How does a small protein grip a surface where greasy rings sit right beside positive charges? Our site, on an ATP-dependent zinc protease from Gammaproteobacteria, mixes tryptophan, phenylalanine and proline in loops with lysines and an arginine on strands. A binder has to take the place of water around both kinds of group.

The target sequence is: MTDNKEKNVVGWREWLTLPSLGIDAIKAKIDTGARSSAIHAYSIETELIEGQEFAIFQVHPMQDDLSNSITCRAPIVDRRIVRDSGGHEEERLFISTTVEFMGKHWEAEFSLTNRENMAFRMLLGRTSLVGGGLIVDPARSFTQGEELAAKKPTASKESQL

We start from this 71-residue minibinder: QLRRSEDIARGLQNERNFRAVLRRYRDLRRRVRREGGSAADRRELDAFAQALLRVDLTVEQERLLDEYFQQ

Predicted starting complex, target first:
Amino acid sequence: MTDNKEKNVVGWREWLTLPSLGIDAIKAKIDTGARSSAIHAYSIETELIEGQEFAIFQVHPMQDDLSNSITCRAPIVDRRIVRDSGGHEEERLFISTTVEFMGKHWEAEFSLTNRENMAFRMLLGRTSLVGGGLIVDPARSFTQGEELAAKKPTASKESQL
Amino acid sequence: QLRRSEDIARGLQNERNFRAVLRRYRDLRRRVRREGGSAADRRELDAFAQALLRVDLTVEQERLLDEYFQQ
Repeated sequence: MTDNKEKNVVGWREWLTLPSLGIDAIKAKIDTGARSSAIHAYSIETELIEGQEFAIFQVHPMQDDLSNSITCRAPIVDRRIVRDSGGHEEERLFISTTVEFMGKHWEAEFSLTNRENMAFRMLLGRTSLVGGGLIVDPARSFTQGEELAAKKPTASKESQL
Repeated sequence: QLRRSEDIARGLQNERNFRAVLRRYRDLRRRVRREGGSAADRRELDAFAQALLRVDLTVEQERLLDEYFQQ
């Protein structure tokens, strides 16, 4: 594991790309307490295209920029009842889409759910970590660049002082 | 130290305790960086980092984390 170890190590939060959804940068939290991954989605609809069912949903990739929504389309790969940490059962759609990070591309499955008040639009669970061959270092954040991926208003305000 | 990280995670999940937990680990991290730390100090910081993997954060909570730790 000494070879390429740094290529496989991610921080507990990262900016990554979802190219098949048209999302160049989305902030994700690594969640080793969860088996499956999740993406926050608004206005979820379904449609049938050439015999394949698709989810159509909207995402604001940046929490502080609600004027920029991206309409996403992805194949539905499952529907199942999931139980959240509060014990509530909810039927969720699961989509498949490509994740890109550190030059790696892999297919991962994400449930679509409402995470409006949460800091992270995306959670990467254990199955996605395995699929990408990733190991988490919980002492690191944004290992691929903070200033290029993070759009924080405080950085702009500090330059205006 | 799985049990310790679970205890810390429970503290982070309690809105009343969130700031106090952050302040404790900010102060510990600052001391270790300035003066070096014992093996126990480093294990405690590692337990805090592991606890972050187990909790979800609201927008305000992440903002506070960044203010305390400047990541």

None of these binders has been made or assayed, so every structure and every effect on binding is a prediction.

The binder meets the target through helix 3, helix 4 and the loop between them. Each mutant is built on the best design so far and compared with it, and mutations are always in the binder.

We begin with L57->S + E62->H. In the loop, L57 rests against the target's W12 and F120, while E62, on helix 4, forms salt bridges with the target's R13 and K27. The calculation strongly disfavors this mutant. No reliable binding pose emerges, plausibly because a hydrophobic contact and a negative charge disappear together.

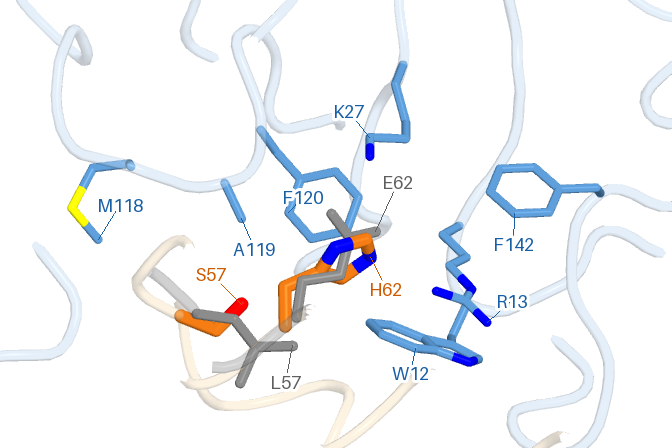
L57->S + E62->H near target W12, R13, K27 and F120, with old side chains gray, new ones orange and target residues blue. The close-ups each come from a single predicted structure, whose polar contacts are dashed; some don't hold up in repeat predictions, and the text doesn't count them.

Next comes L53->F + V55->E. L53, on helix 3, sits against the target's W12, V136 and P138, and both it and loop residue V55 hydrogen-bond to target K29 through their backbones. By the model, this mutant is less likely to bind. F53 keeps those contacts and adds target I30, D31 and T32, and E55 keeps its backbone bond, so the contacts don't explain the decline.

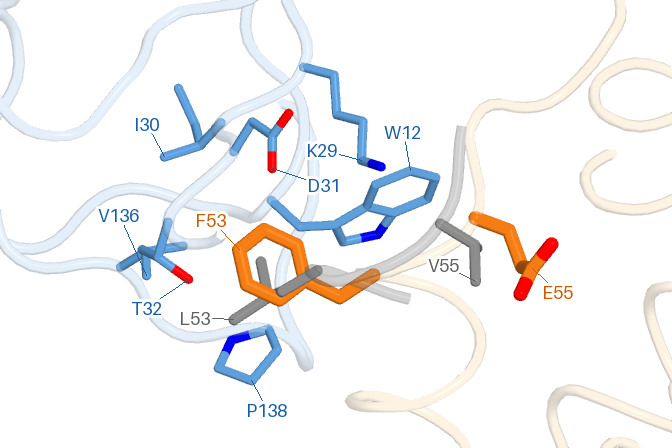
L53->F + V55->E beside target W12, K29, T32 and P138.

Now take L52->D + L53->V. Both helix 3 leucines touch the target's W12 and make backbone hydrogen bonds to its K29. Binding becomes far less likely in the model, which cannot place the binder with confidence. A charge and a shorter, branched side chain probably make a poor cover for the tryptophan.

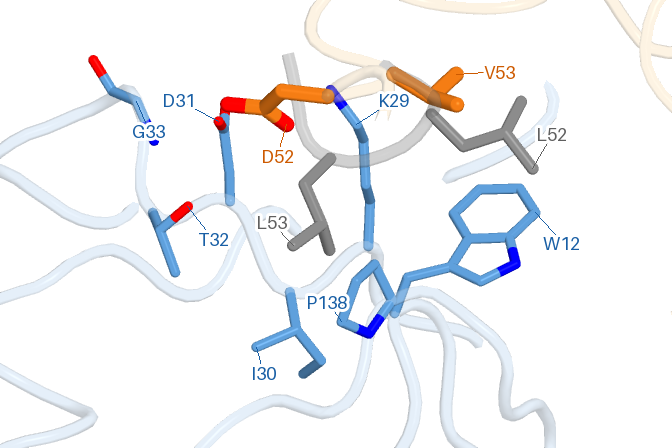
L52->D + L53->V with target W12, K29 and P138.

L57->F + E62->N changes the leucine lying on target W12 and F120 and the glutamate paired with target R13 and K27. The pair is heavily disfavored by the calculation. There is no dependable pose to inspect; the added bulk, the lost charge or both could be responsible.

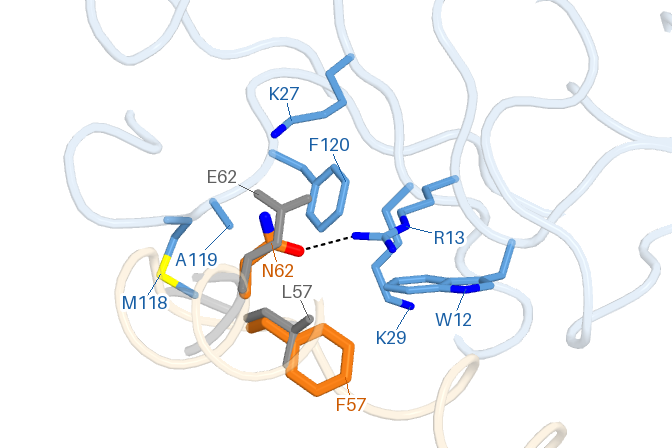
L57->F + E62->N among target W12, R13, K27 and F120.

In R54->H + E62->A, an arginine on helix 3 that only grazes target K29 is replaced along with that same glutamate. The model finds this mutant much less likely to bind, and its placement is uncertain. Since R54 makes so little contact, the lost carboxylate is the likelier cause.

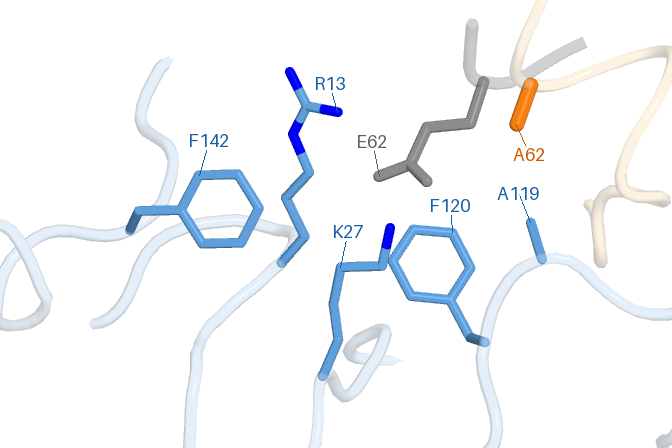
E62->A facing target R13, K27 and A119.

Consider R3->L + A49->Y. R3, near the binder's amino terminus, has no lasting contact with the target, and A49, on helix 3, touches target P138. This mutant is favored by the calculation, and both mutations carry forward. L3 remains unengaged, while Y49 covers the target's P138 and A139. Aromatic rings pack well against proline, which suggests an explanation, although the tyrosine is not tested alone.

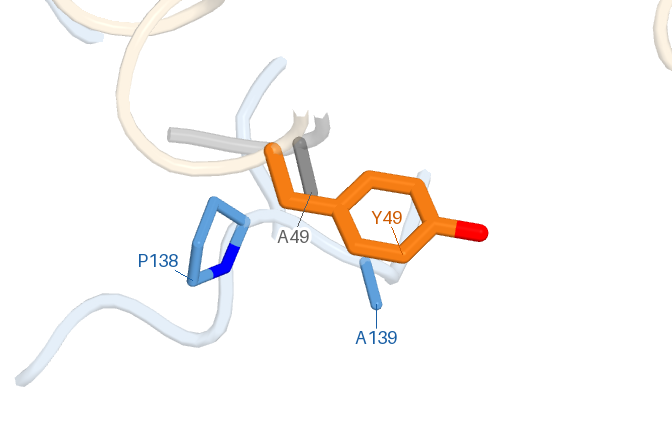
A49->Y next to target P138 and A139.

On that background we try L53->H + R54->K. Here L53 nestles among the target's W12, I30, T32, V136 and P138, and R54 brushes its K29 and D31. The calculation disfavors the result by a wide margin. H53 hydrogen-bonds to T32 and still touches P138, but leaves W12, I30 and V136, and binder L52 loses its backbone bond to K29. K54 stays marginal. A polar ring seems a poor substitute for leucine in this hydrophobic spot.

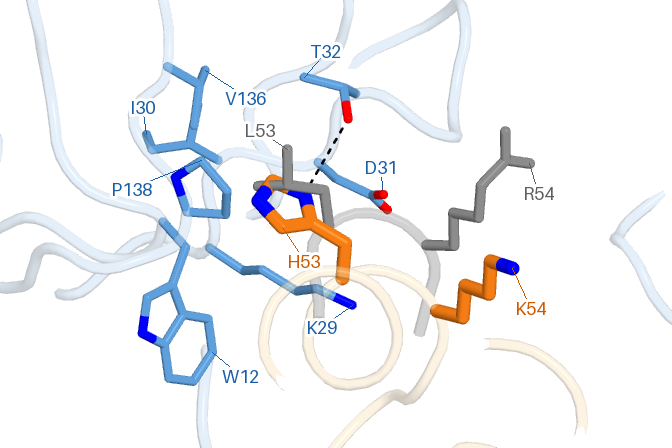
L53->H + R54->K amid target W12, K29, T32, V136 and P138.

With T58->L + V59->Y we move to where the loop enters helix 4. T58 leans on target M118, and V59 shares a backbone hydrogen bond with target N117. By the model, binding is about as likely as before, so neither mutation is kept. Both contacts survive, and Y59 also reaches target Q63, apparently to little effect.

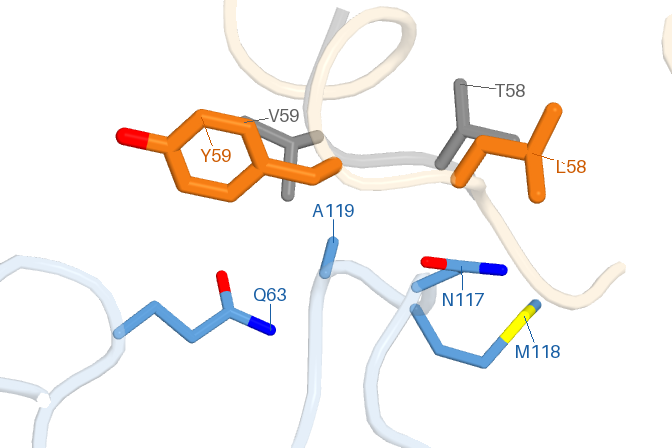
T58->L + V59->Y alongside target Q63, N117 and M118.

L28->A + L57->F pairs a helix 2 position that has no regular target contact with the loop leucine on target W12 and F120. The model rates this mutant more likely to bind, making it the best design so far. A28 stays out of the interface, and F57 keeps the leucine's partners, though binder V59 loses its bond to target N117. A ring may fit those aromatic neighbors better. It also suggests that the earlier L57->F + E62->N suffers mainly from losing the glutamate.

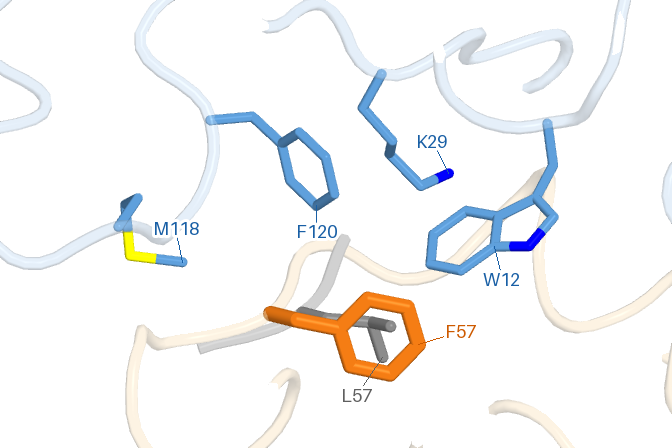
L57->F beside target W12 and F120.

F69->M is a single mutation on helix 4, where the phenylalanine has no persistent target contact. The calculation favors it, and it carries forward. M69 just skims the target's R13, too little to explain the gain.

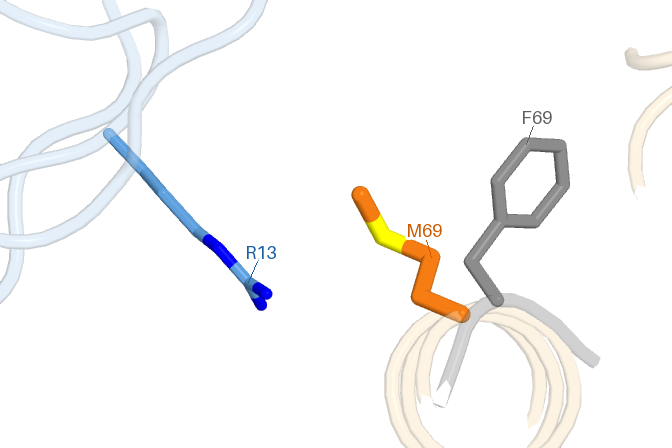
F69->M near target R13.

F57->V replaces the ring lying against target W12 and F120. This makes binding less likely, by the model. V57 retains F120 and a backbone hydrogen bond to target A119 but loses W12, so valine is probably too short to span the aromatic pair.

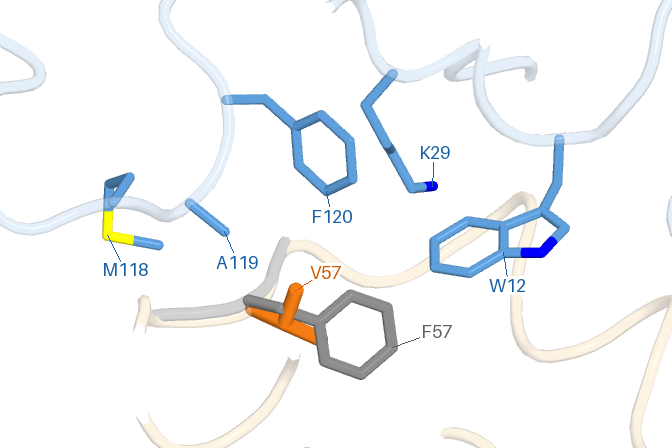
F57->V with target W12, A119 and F120.

What about F57->Y + E62->L? F57 contacts the target's W12 and F120, and E62 bridges to its R13 and K27 while resting on its A119 and F120. The calculation strongly disfavors the combination. Y57 loses W12, L62 cannot form salt bridges, and the binder shifts, drawing its own Y25 and R29 into hydrogen bonds with the target. Those bonds apparently do not make up for the losses.

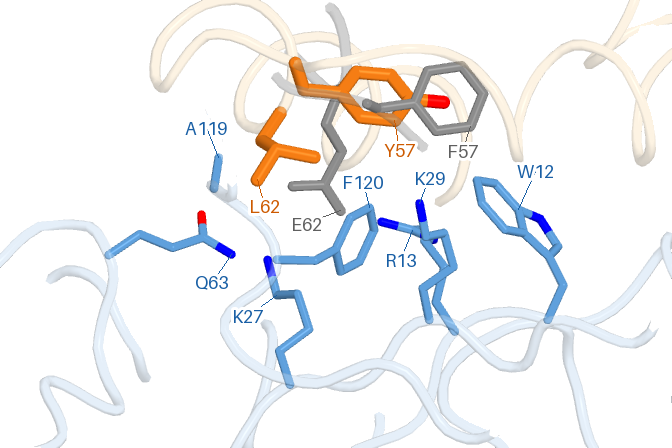
F57->Y + E62->L among target W12, R13, K27 and F120.

E62->D + Q70->H shortens the glutamate that pairs with target R13 and K27 and changes a helix 4 residue without a stable target partner. The mutant is less likely to bind, according to the model. D62 keeps the salt bridges but no longer touches target F120, and H70 gains no contact. Reach may therefore matter as well as charge.

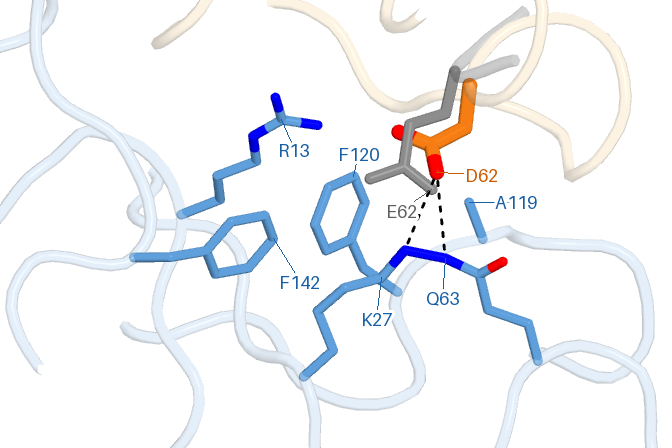
E62->D facing target R13, K27 and F120.

In L52->E, we alter a leucine whose side chain meets target W12 and whose backbone bonds to target K29. This is disfavored by the calculation. E52 still touches W12 and trades the backbone bond for a salt bridge with K29, and the binder's Y25 and R29 gain hydrogen bonds. But binder L53 leaves target V136 and P138, and binder Y49 leaves target A139. The new ion pair seems to come at the expense of helix 3 packing.

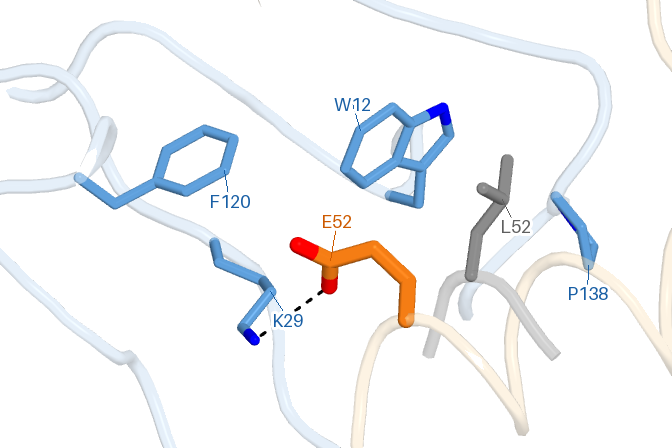
L52->E beside target W12, K29 and P138.

Next is Y49->F + E62->Q, changing the tyrosine on target P138 and A139 and the glutamate held by target R13 and K27. In the model, binding is less likely. F49 keeps the tyrosine's contacts, whereas Q62 stays against target A119 and F120 without the salt bridges. Glutamine has nearly the shape of glutamate, so the missing charge is the probable cause.

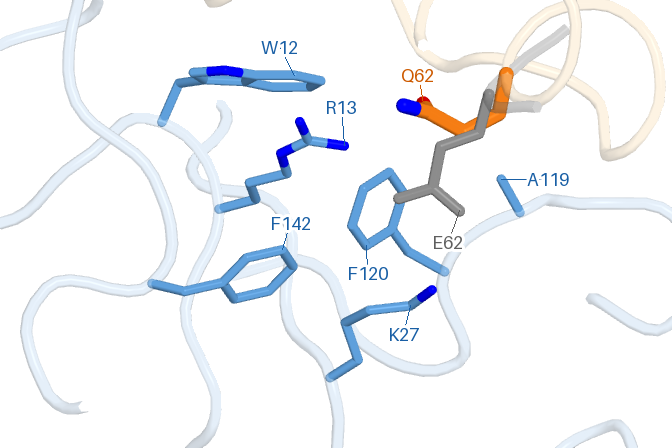
E62->Q with target R13, K27, A119 and F120.

L53->Y + L65->T changes leucines that meet target W12 from helix 3 and helix 4, respectively. This mutant is far less likely to bind, by the model, and yields no trustworthy pose. Tyrosine may crowd its site while threonine leaves the tryptophan less covered, but we cannot separate the effects.

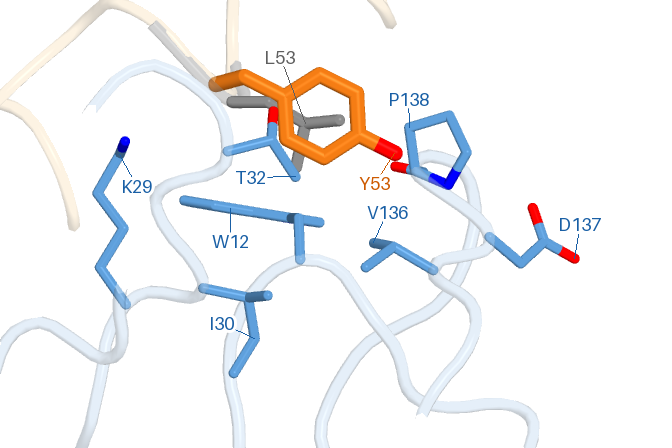
L53->Y amid target W12, T32, V136 and P138.

Back in the loop, V55->T + F57->L alters the valine whose backbone bonds to target K29 and the ring against target W12 and F120. The calculation disfavors it. The new residues keep the same partners, so the contacts offer no explanation. The result fits a preference for phenylalanine at 57, though the threonine may contribute.

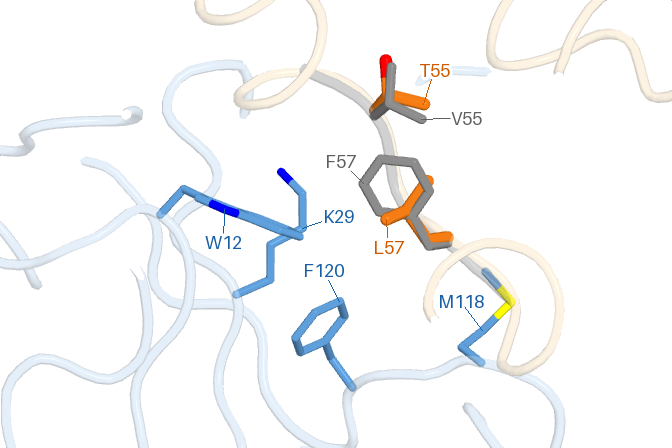
V55->T + F57->L near target W12, K29 and F120.

V59->W + D66->W puts tryptophans on helix 4, where V59 lightly brushes the target's N117, M118 and A119, and D66 forms a salt bridge with its R13. The model makes this mutant less likely to bind. W59 settles against target Q63, N117 and M118 and adds hydrogen bonds to the target's backbone, but W66 finds no lasting partner. Losing the salt bridge plausibly outweighs those gains.

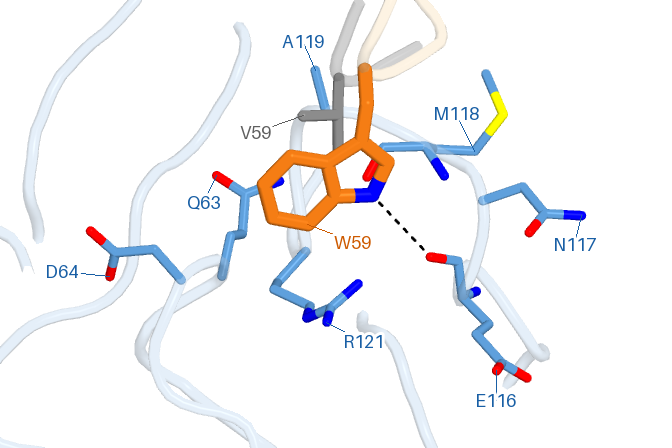
V59->W alongside target Q63, E116, N117 and M118.

L65->P + D66->F changes neighbors on helix 4, the leucine touching target W12 and the aspartate paired with target R13. The mutant is sharply disfavored by the calculation, with no convincing pose. Proline probably disrupts the helix, and phenylalanine cannot replace the charge.

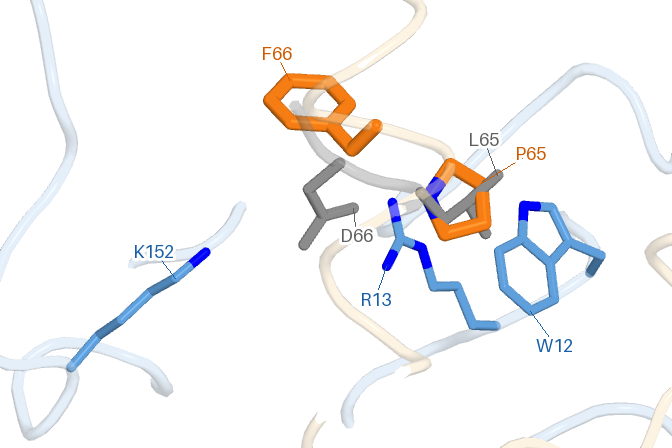
L65->P + D66->F, laid onto the earlier design's pose, near target W12, R13 and K152.

The best design overall therefore carries R3->L + L28->A + A49->Y + L57->F + F69->M. By the model, it is far more likely to bind than the starting design, and its interface is predicted with confidence.

Its sequence is: QLLRSEDIARGLQNERNFRAVLRRYRDARRRVRREGGSAADRRELDAFYQALLRVDFTVEQERLLDEYMQQ

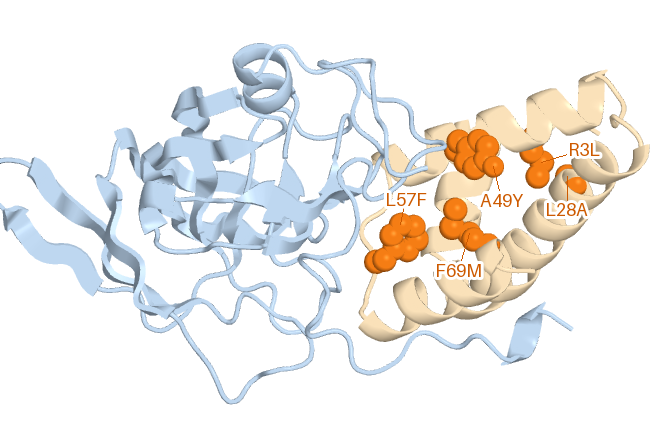
The whole final complex, with the target pale blue, the binder pale orange and side chains that differ from the start as orange spheres.

So what does this target want? The predictions favor a hydrophobic cover for its W12, built from binder leucines at 52, 53 and 65 and a phenylalanine at 57 that also reaches target F120. They favor acids beside that patch: glutamate at binder position 62, with both the charge for target R13 and K27 and the length to touch F120, and probably aspartate at 66. An aromatic ring at binder position 49 appears to suit target P138 and A139, and methionine is preferred to phenylalanine at 69 for unclear reasons. The favored design also retains backbone hydrogen bonds to target K29, T32 and A119, and a salt bridge from binder D56, which is never varied, to target R115.

The predictions argue against neutralizing or shortening binder E62, shrinking F57, putting acids at 52 or rings at 53, and placing proline within helix 4, although much of that evidence comes from paired mutations. Extra contacts alone are a poor guide: in these models, new bonds do not repay the loss of the central hydrophobic packing or the salt bridges beside it.